The target was a ribosomal L7Ae/L30e/S12e/Gadd45 family protein from a Calditrichota bacterium.

Target sequence: MARIQQIELKEKLITLLGFAKKSRQLICGYEGVRRGVSRNTIVFIVIDNELAEHTKEKIHHLARKQGIPVYSAKPQKNGVKLVDSTGYKVVGMSRGGLADGFMSTLKQES

Starting nanobody (VHH), numbered sequentially rather than by an antibody scheme: EVQLVESGGGVVQPGGSLRLSCVASRIPFPLGNTAWYRQTPGNQRDWLATILYDGSTAYADSVKGRFTVSRDNAKNTVYLQMNSLRPEDTALYYCRDHRYDYWGQGTLVTVSS

Co-folded model of the target and the binder:
Amino acid sequence: MARIQQIELKEKLITLLGFAKKSRQLICGYEGVRRGVSRNTIVFIVIDNELAEHTKEKIHHLARKQGIPVYSAKPQKNGVKLVDSTGYKVVGMSRGGLADGFMSTLKQES
Amino acid sequence: EVQLVESGGGVVQPGGSLRLSCVASRIPFPLGNTAWYRQTPGNQRDWLATILYDGSTAYADSVKGRFTVSRDNAKNTVYLQMNSLRPEDTALYYCRDHRYDYWGQGTLVTVSS
Repeated sequence: MARIQQIELKEKLITLLGFAKKSRQLICGYEGVRRGVSRNTIVFIVIDNELAEHTKEKIHHLARKQGIPVYSAKPQKNGVKLVDSTGYKVVGMSRGGLADGFMSTLKQES
Repeated sequence: EVQLVESGGGVVQPGGSLRLSCVASRIPFPLGNTAWYRQTPGNQRDWLATILYDGSTAYADSVKGRFTVSRDNAKNTVYLQMNSLRPEDTALYYCRDHRYDYWGQGTLVTVSS
């Protein structure tokens, strides 16, 4: 099943997360994400790469059951962390153009 | 029930330009955050650009610098200005409001010499 994929938090990804947050398309925090997964309102999860291992395991378990990708985001050199850009170490993205843009940007990295 | 309607597609030569429009089928239904996609036969729909209600934009690398998304909130319309068109831009183009999980009929753009 899906592994937690490491990603680099490039400027475009930060911008898309910011747009999602101000548009209320970003579900923020562990409890919000847990509820969003159970309600099938989240298409992927992004976690801070420094998130505590126990919490990572809980998120991975939730996401695997629903087939939801989990991305572990590390900052670029001199860049900001997920928590600095969103205010949270765990976020989920709602379905829509911003989620599609985020995923499209990740494909371009490989 | 709200549908988005795409229009403005057509046949154009390489290097040409087209402007696509996205409107809601019911009045008064304000467009929210809106995104453009395109699809070629046998492939998934590709995200091209997003515009937020406040006018903020983001673009896929494949169209950055050639395509511009804009909105006219007074007319409840979102536009996609496509410049420097290439044969690989031939596709069925769709718009989509962030609040709804549905697709319209799309508008066909054909770029051929």

Every structure and binding outcome described here was computationally predicted, not measured.

The first candidate carried H98A in CDR3, and the prediction was that it might well bind less avidly than the starting design. The histidine had rested against the target's Q25, in a loop. With alanine, the nanobody could not be placed reliably, which suggested that a methyl group was a poor substitute for the ring. The starting design remained the parent, the design on which further changes were made.

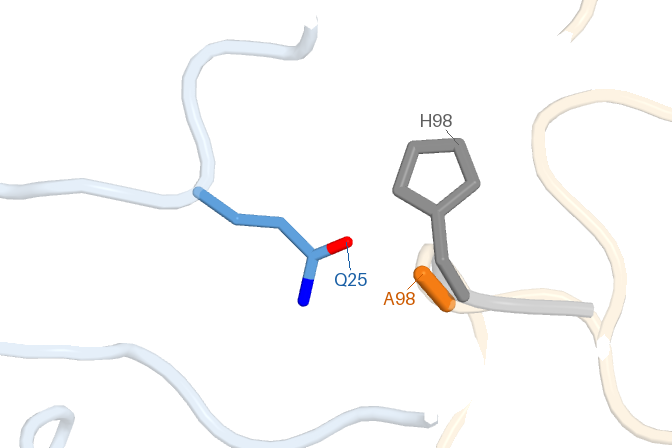
H98A beside the target's Q25, with the old side chain in gray, the new one in orange and the target in blue. The close-ups each come from a single predicted structure, whose polar contacts are dashed; only those that persist from model to model count as bonds in the text.

The modelled interaction made by the candidate with L52H and S56D, both in CDR2, lost strength against the parent. L52 had nestled among the target's F19, K22 and L98, while S56 had touched F19 and hydrogen-bonded to K22. No dependable binding arrangement emerged. Added polarity beside a largely hydrophobic patch was a plausible cause, though neither change could be singled out.

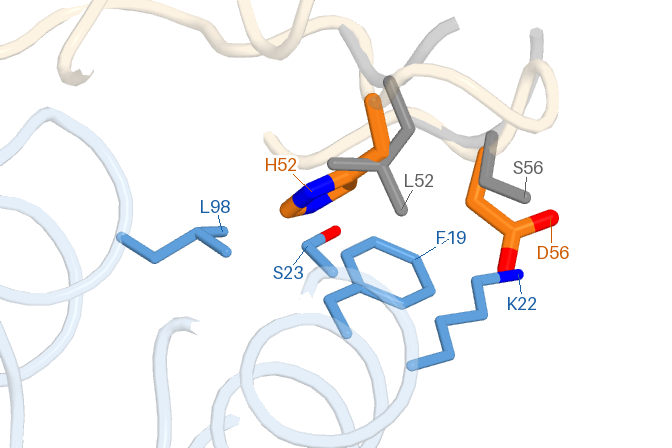
L52H and S56D laid onto the parent's pose, with the target's F19, K22, S23 and L98.

Y59D, in CDR2, probably improved binding, going by the prediction. Tyrosine and aspartate both hydrogen-bonded to the target's K12 through their own backbone, but the binder's T50 gained a hydrogen bond to the backbone of the target's G97. That bond, or a negative charge in the neighborhood of K12, may have helped. This candidate became the parent.

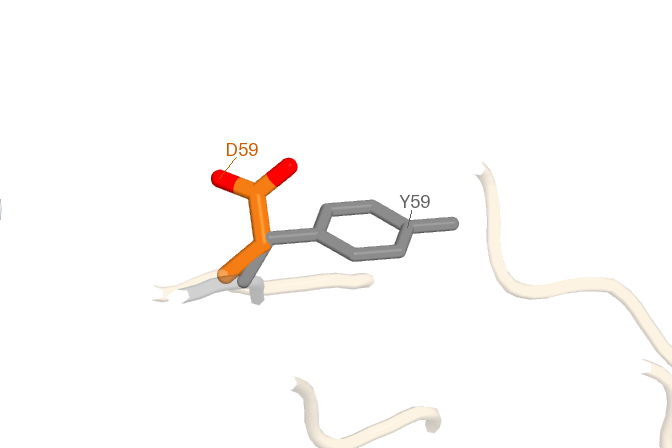
Y59D, with no target residue near enough to be drawn.

For L52R with S56L, the computed effect on binding was strongly unfavorable. In the parent, both positions touched the target's F19, and L52 also met its K22 and L98; the candidate had no trustworthy placement. Arginine would have brought a long, positive side chain close to K22, and leucine more bulk beside F19, so either could have interfered.

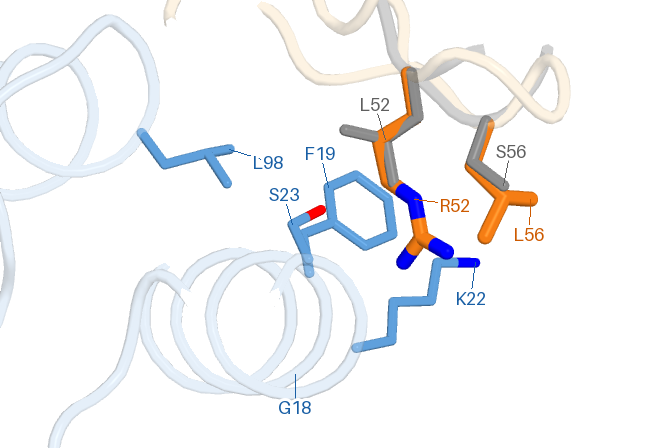
L52R and S56L laid onto the parent's pose, near the target's F19, K22 and L98.

According to the prediction, the candidate with L52H and Y53R bound far worse than the parent. Y53, in CDR2, had made no lasting contact with the target, whereas L52 had sat within the interface. The new complex was too uncertain to interpret. Loss of the leucine seemed the likelier cause, although an effect of the arginine could not be excluded.

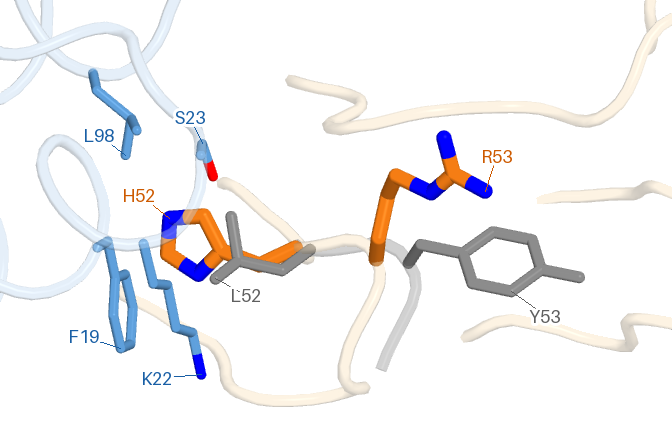
L52H and Y53R laid onto the parent's pose, with the target's F19, K22, S23 and L98.

The N33D candidate, altered in CDR1, was predicted to be a stronger binder than the parent. Asparagine had hydrogen-bonded to the target's S23, and aspartate bonded to its Q25 instead. A carboxylate is a good acceptor for a glutamine amide, and it may have made the better pairing at almost no change in size. N33D joined Y59D in the parent.

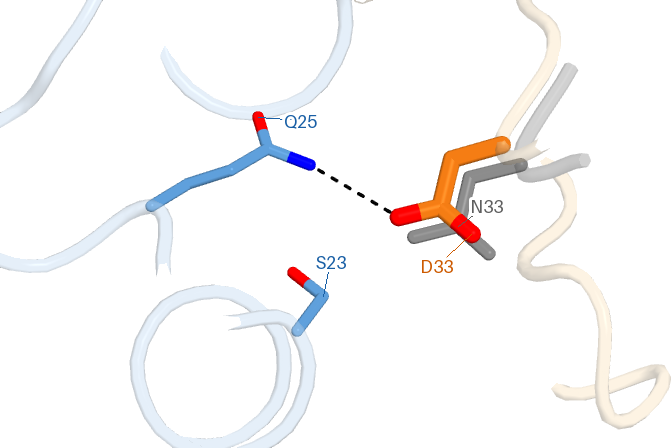
N33D with the target's S23 and Q25.

With D33G and S56D, the binder was expected to hold the target far less avidly. Glycine gave up the hydrogen bond to the target's Q25, while D56 stayed against its F19 and turned the hydrogen bond with K22 into a salt bridge. Elsewhere, the binder's T50 lost its bond to the target's G97, and L52 lost touch with the target's L98. The salt bridge apparently could not offset these losses.

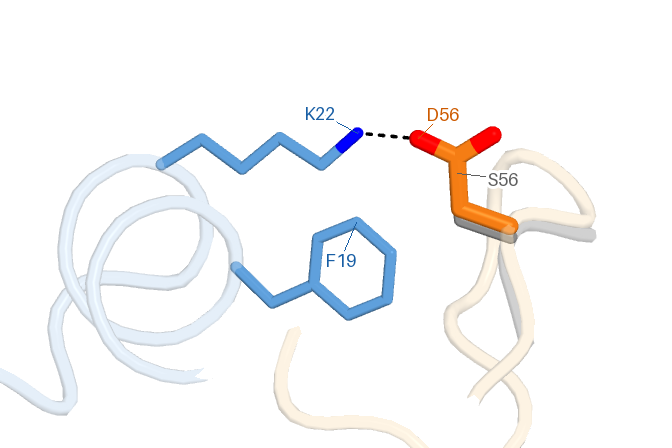
S56D with the target's F19 and K22.

The predicted interaction made by the A58G candidate lost a great deal of strength against the parent. This CDR2 alanine had only grazed the target's L16 and F19, yet without it the nanobody found no well-defined position. Such light contacts did not explain so large a loss. Glycine may have made the backbone too flexible to hold its neighbors in place.

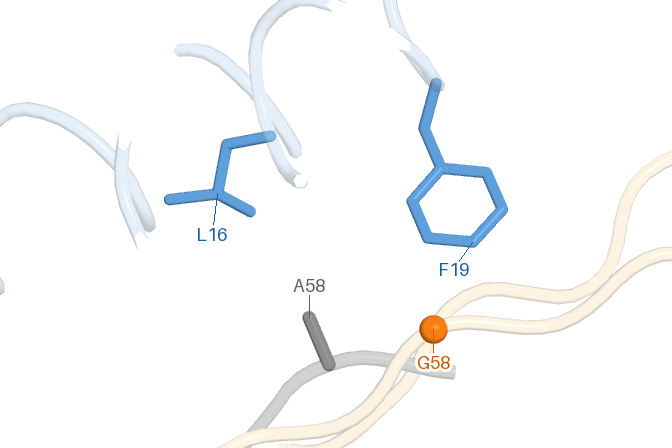
A58G with the target's L16 and F19.

D33Y probably impaired binding severely, as modelled. Tyrosine lay against the target's Q25, G97 and L98 and hydrogen-bonded to the G97 backbone. However, the aspartate's bond to Q25 disappeared, as did the contact between the binder's H98 and Q25. A bulky ring touching more of the target seemed to be worth less here than a short, well-placed acid.

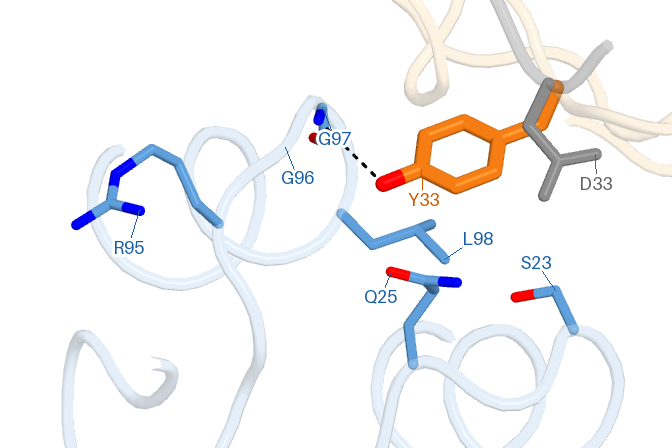
D33Y among the target's S23, Q25, R95, G96, G97 and L98.

The pairing of L52H with A58V was computed to be highly unfavorable. The parent's contacts, from L52 to the target's F19, K22 and L98 and faintly from A58 to its L16 and F19, gave way to an uncertain arrangement. Since L52H had appeared in other weaker candidates, the result said little about whether valine alone would fit.

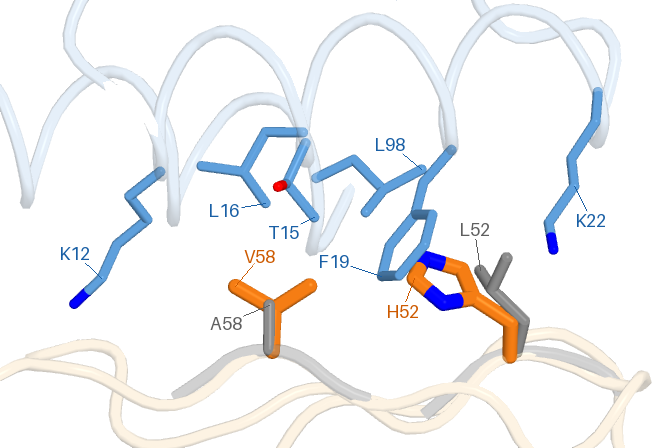
L52H and A58V laid onto the parent's pose, with the target's K12, T15, L16, F19, K22 and L98.

The prediction had the L52F candidate binding far worse than the parent. The nanobody adopted a different pose, in which F52 met the target's K12, T15 and L16 instead of F19, K22 and L98. Hydrophobicity alone was evidently insufficient, and the rigid ring may have been too large for the space that leucine filled.

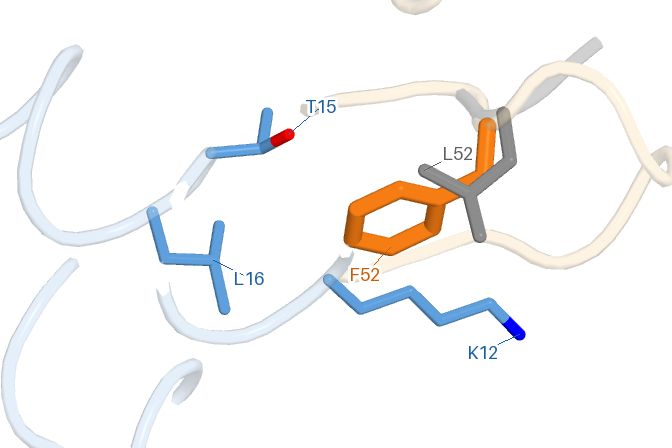
L52F, with the parent laid onto the new pose, beside the target's K12, T15 and L16.

The H98A candidate, this time built on the parent carrying N33D and Y59D, was a much weaker binder in the prediction. Histidine had leaned on the target's Q25, whereas alanine only skimmed Q25, R95, G96 and G97. The small side chain may have left this edge of the interface underfilled, or changed how CDR3 was supported.

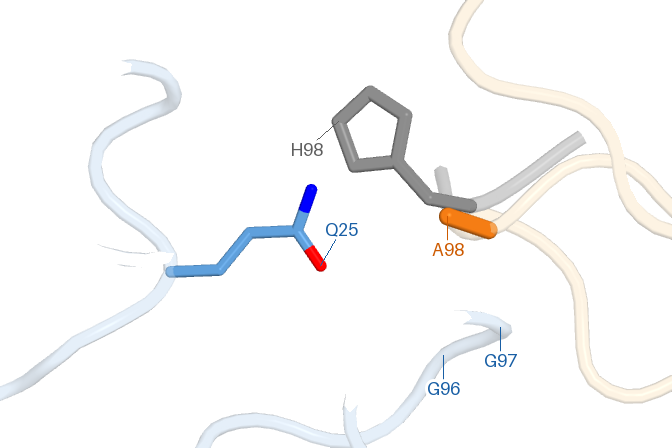
H98A with the target's Q25, G96 and G97.

With Y100F in CDR3, the binder was expected to engage the target much as before. Neither tyrosine nor phenylalanine kept a consistent contact with it, so the hydroxyl appeared to contribute little. The change was not carried forward.

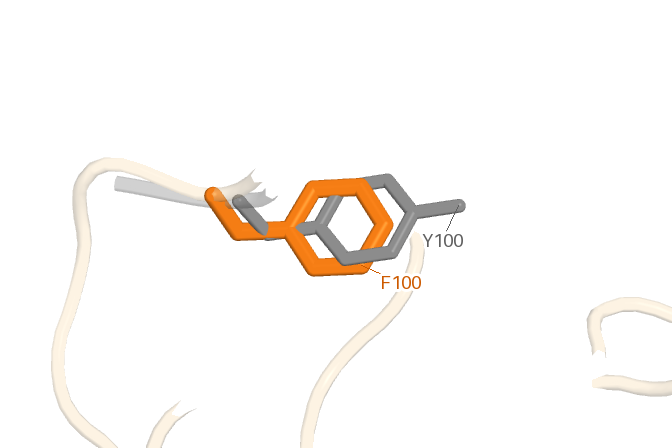
Y100F, with no target residue close enough to be shown.

The computed interaction made by the L52A candidate was far weaker than the parent's. Leucine had spanned the target's F19, K22 and L98, and with alanine no convincing complex formed. Because this change added neither charge nor bulk, it suggested that the leucine's own nonpolar packing was needed.

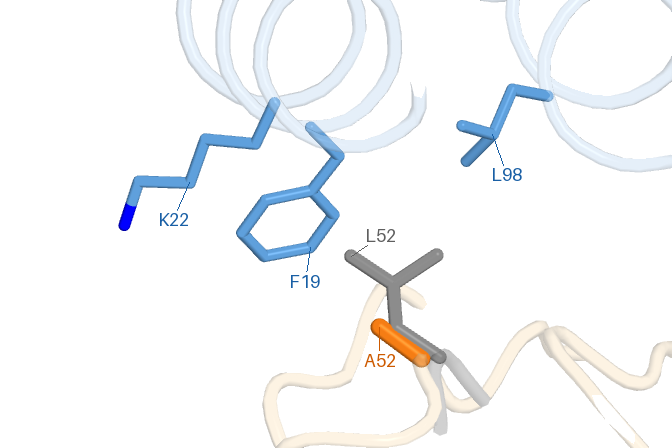
L52A with the target's F19, K22 and L98.

L52H together with H98A probably did great harm to binding, by the prediction. The pair replaced both the leucine on the target's hydrophobic patch and the histidine against its Q25, and the nanobody's position was left unresolved. H98A alone had already been very costly on this parent, so the share due to L52H was unknown.

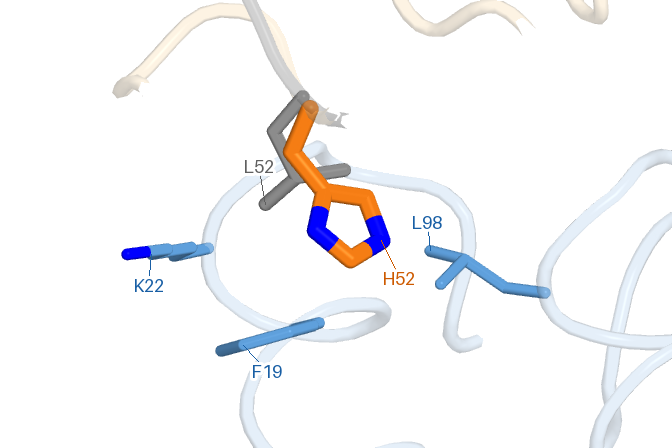
L52H laid onto the parent's pose, with the target's F19, K22 and L98.

For D33E with D59Y, the predicted effect was strongly unfavorable. Glutamate kept the hydrogen bond to the target's Q25, added one to its G97 backbone and touched its L98, while tyrosine retained the backbone bond to its K12. These contacts did not account for the decline. D59Y undid an earlier gain, and the longer acid may have fitted less comfortably, but their effects could not be separated.

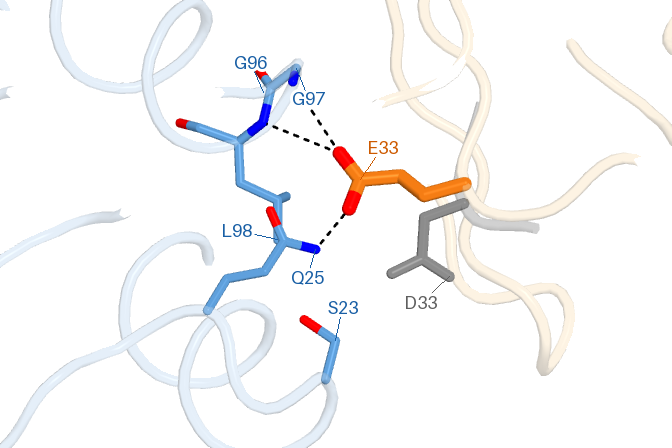
D33E with the target's S23, Q25, G96, G97 and L98.

According to the prediction, the candidate with T57K in CDR2 and Y100N in CDR3 bound better than the parent. Lysine, like threonine, only brushed the target's F19, and the binder's position 100 still had no stable partner. The binder's H98 even lost its contact with the target's Q25. The contacts thus offered no explanation, and neither change could be credited alone. Both passed into the parent.

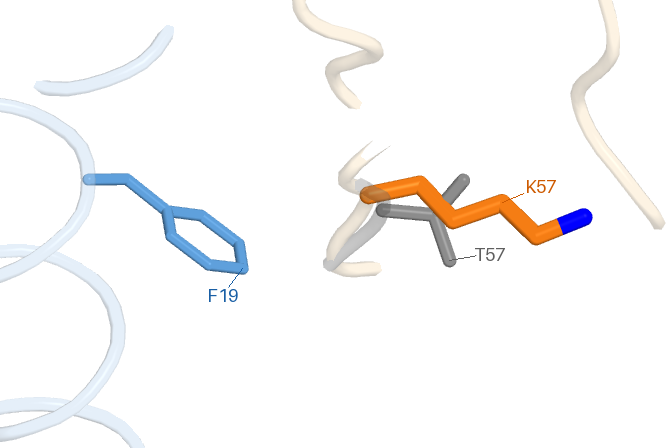
T57K beside the target's F19.

The L52E candidate was predicted to be a far weaker binder than the parent. Leucine's contacts with the target's F19, K22 and L98 gave way to no reliable arrangement. Although glutamate could in principle have paired with K22, burying a charge against F19 and L98 probably cost more than such a pairing could return. The parent was kept.

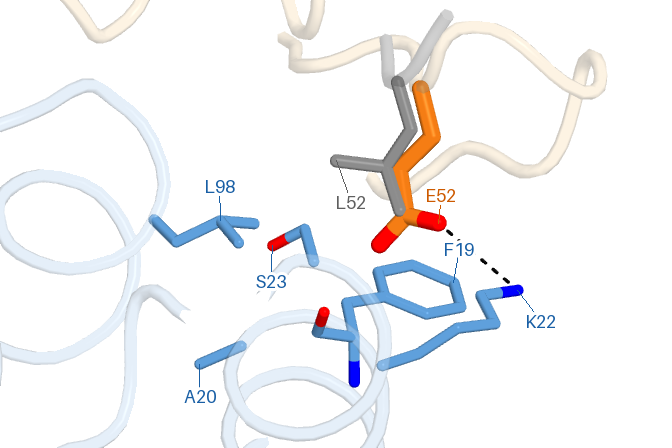
L52E with the target's F19, A20, K22, S23 and L98.

The best design overall carried N33D, T57K, Y59D and Y100N. It was predicted to bind far better than the starting design, and its interface was modelled with confidence.

Final sequence: EVQLVESGGGVVQPGGSLRLSCVASRIPFPLGDTAWYRQTPGNQRDWLATILYDGSKADADSVKGRFTVSRDNAKNTVYLQMNSLRPEDTALYYCRDHRNDYWGQGTLVTVSS

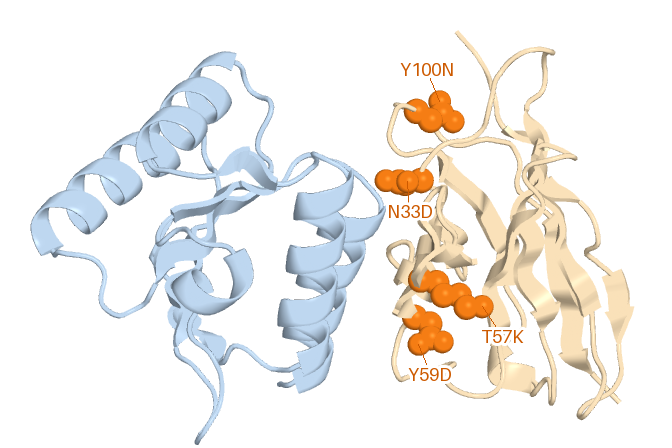
The whole final complex, with the target in pale blue, the binder in pale orange and the side chains that differ from the start as orange spheres.

Above all, the predictions favored leucine at binder position 52, set against the target's F19, K22 and L98. Alanine, phenylalanine and glutamate each fared far worse alone, and every pair containing histidine or arginine there also lost ground, which pointed to a need for a medium-sized aliphatic side chain. Around it, the binder's D54 formed a salt bridge with the target's K22, and S56 hydrogen-bonded to the same lysine while touching F19. S56 was replaced only alongside other changes, so its own tolerance remained open.

At binder position 33, the predictions favored a short acid bonded to the target's Q25, over either asparagine or tyrosine. They also preferred aspartate to tyrosine at position 59, whose backbone bonded to the target's K12. The rest of the interface came from binder residues that were never varied: Y37 hydrogen-bonded to the target's D100, W47 and T50 bonded to its G97 backbone while resting on that helix, and D61 formed a salt bridge with its K12. The binder's K57 and N100 were favored as a pair, without a clear structural reason.

The predictions argued against glycine at binder position 58 and alanine at position 98, even though A58 and H98 made little direct contact in the final design. Nor did they reliably reward extra contacts, since candidates that gained a salt bridge or touched more of the target still fell far behind. What they favored was a closely fitted leucine on the hydrophobic patch, with short polar and acidic side chains meeting the target's K12, K22 and Q25 around it.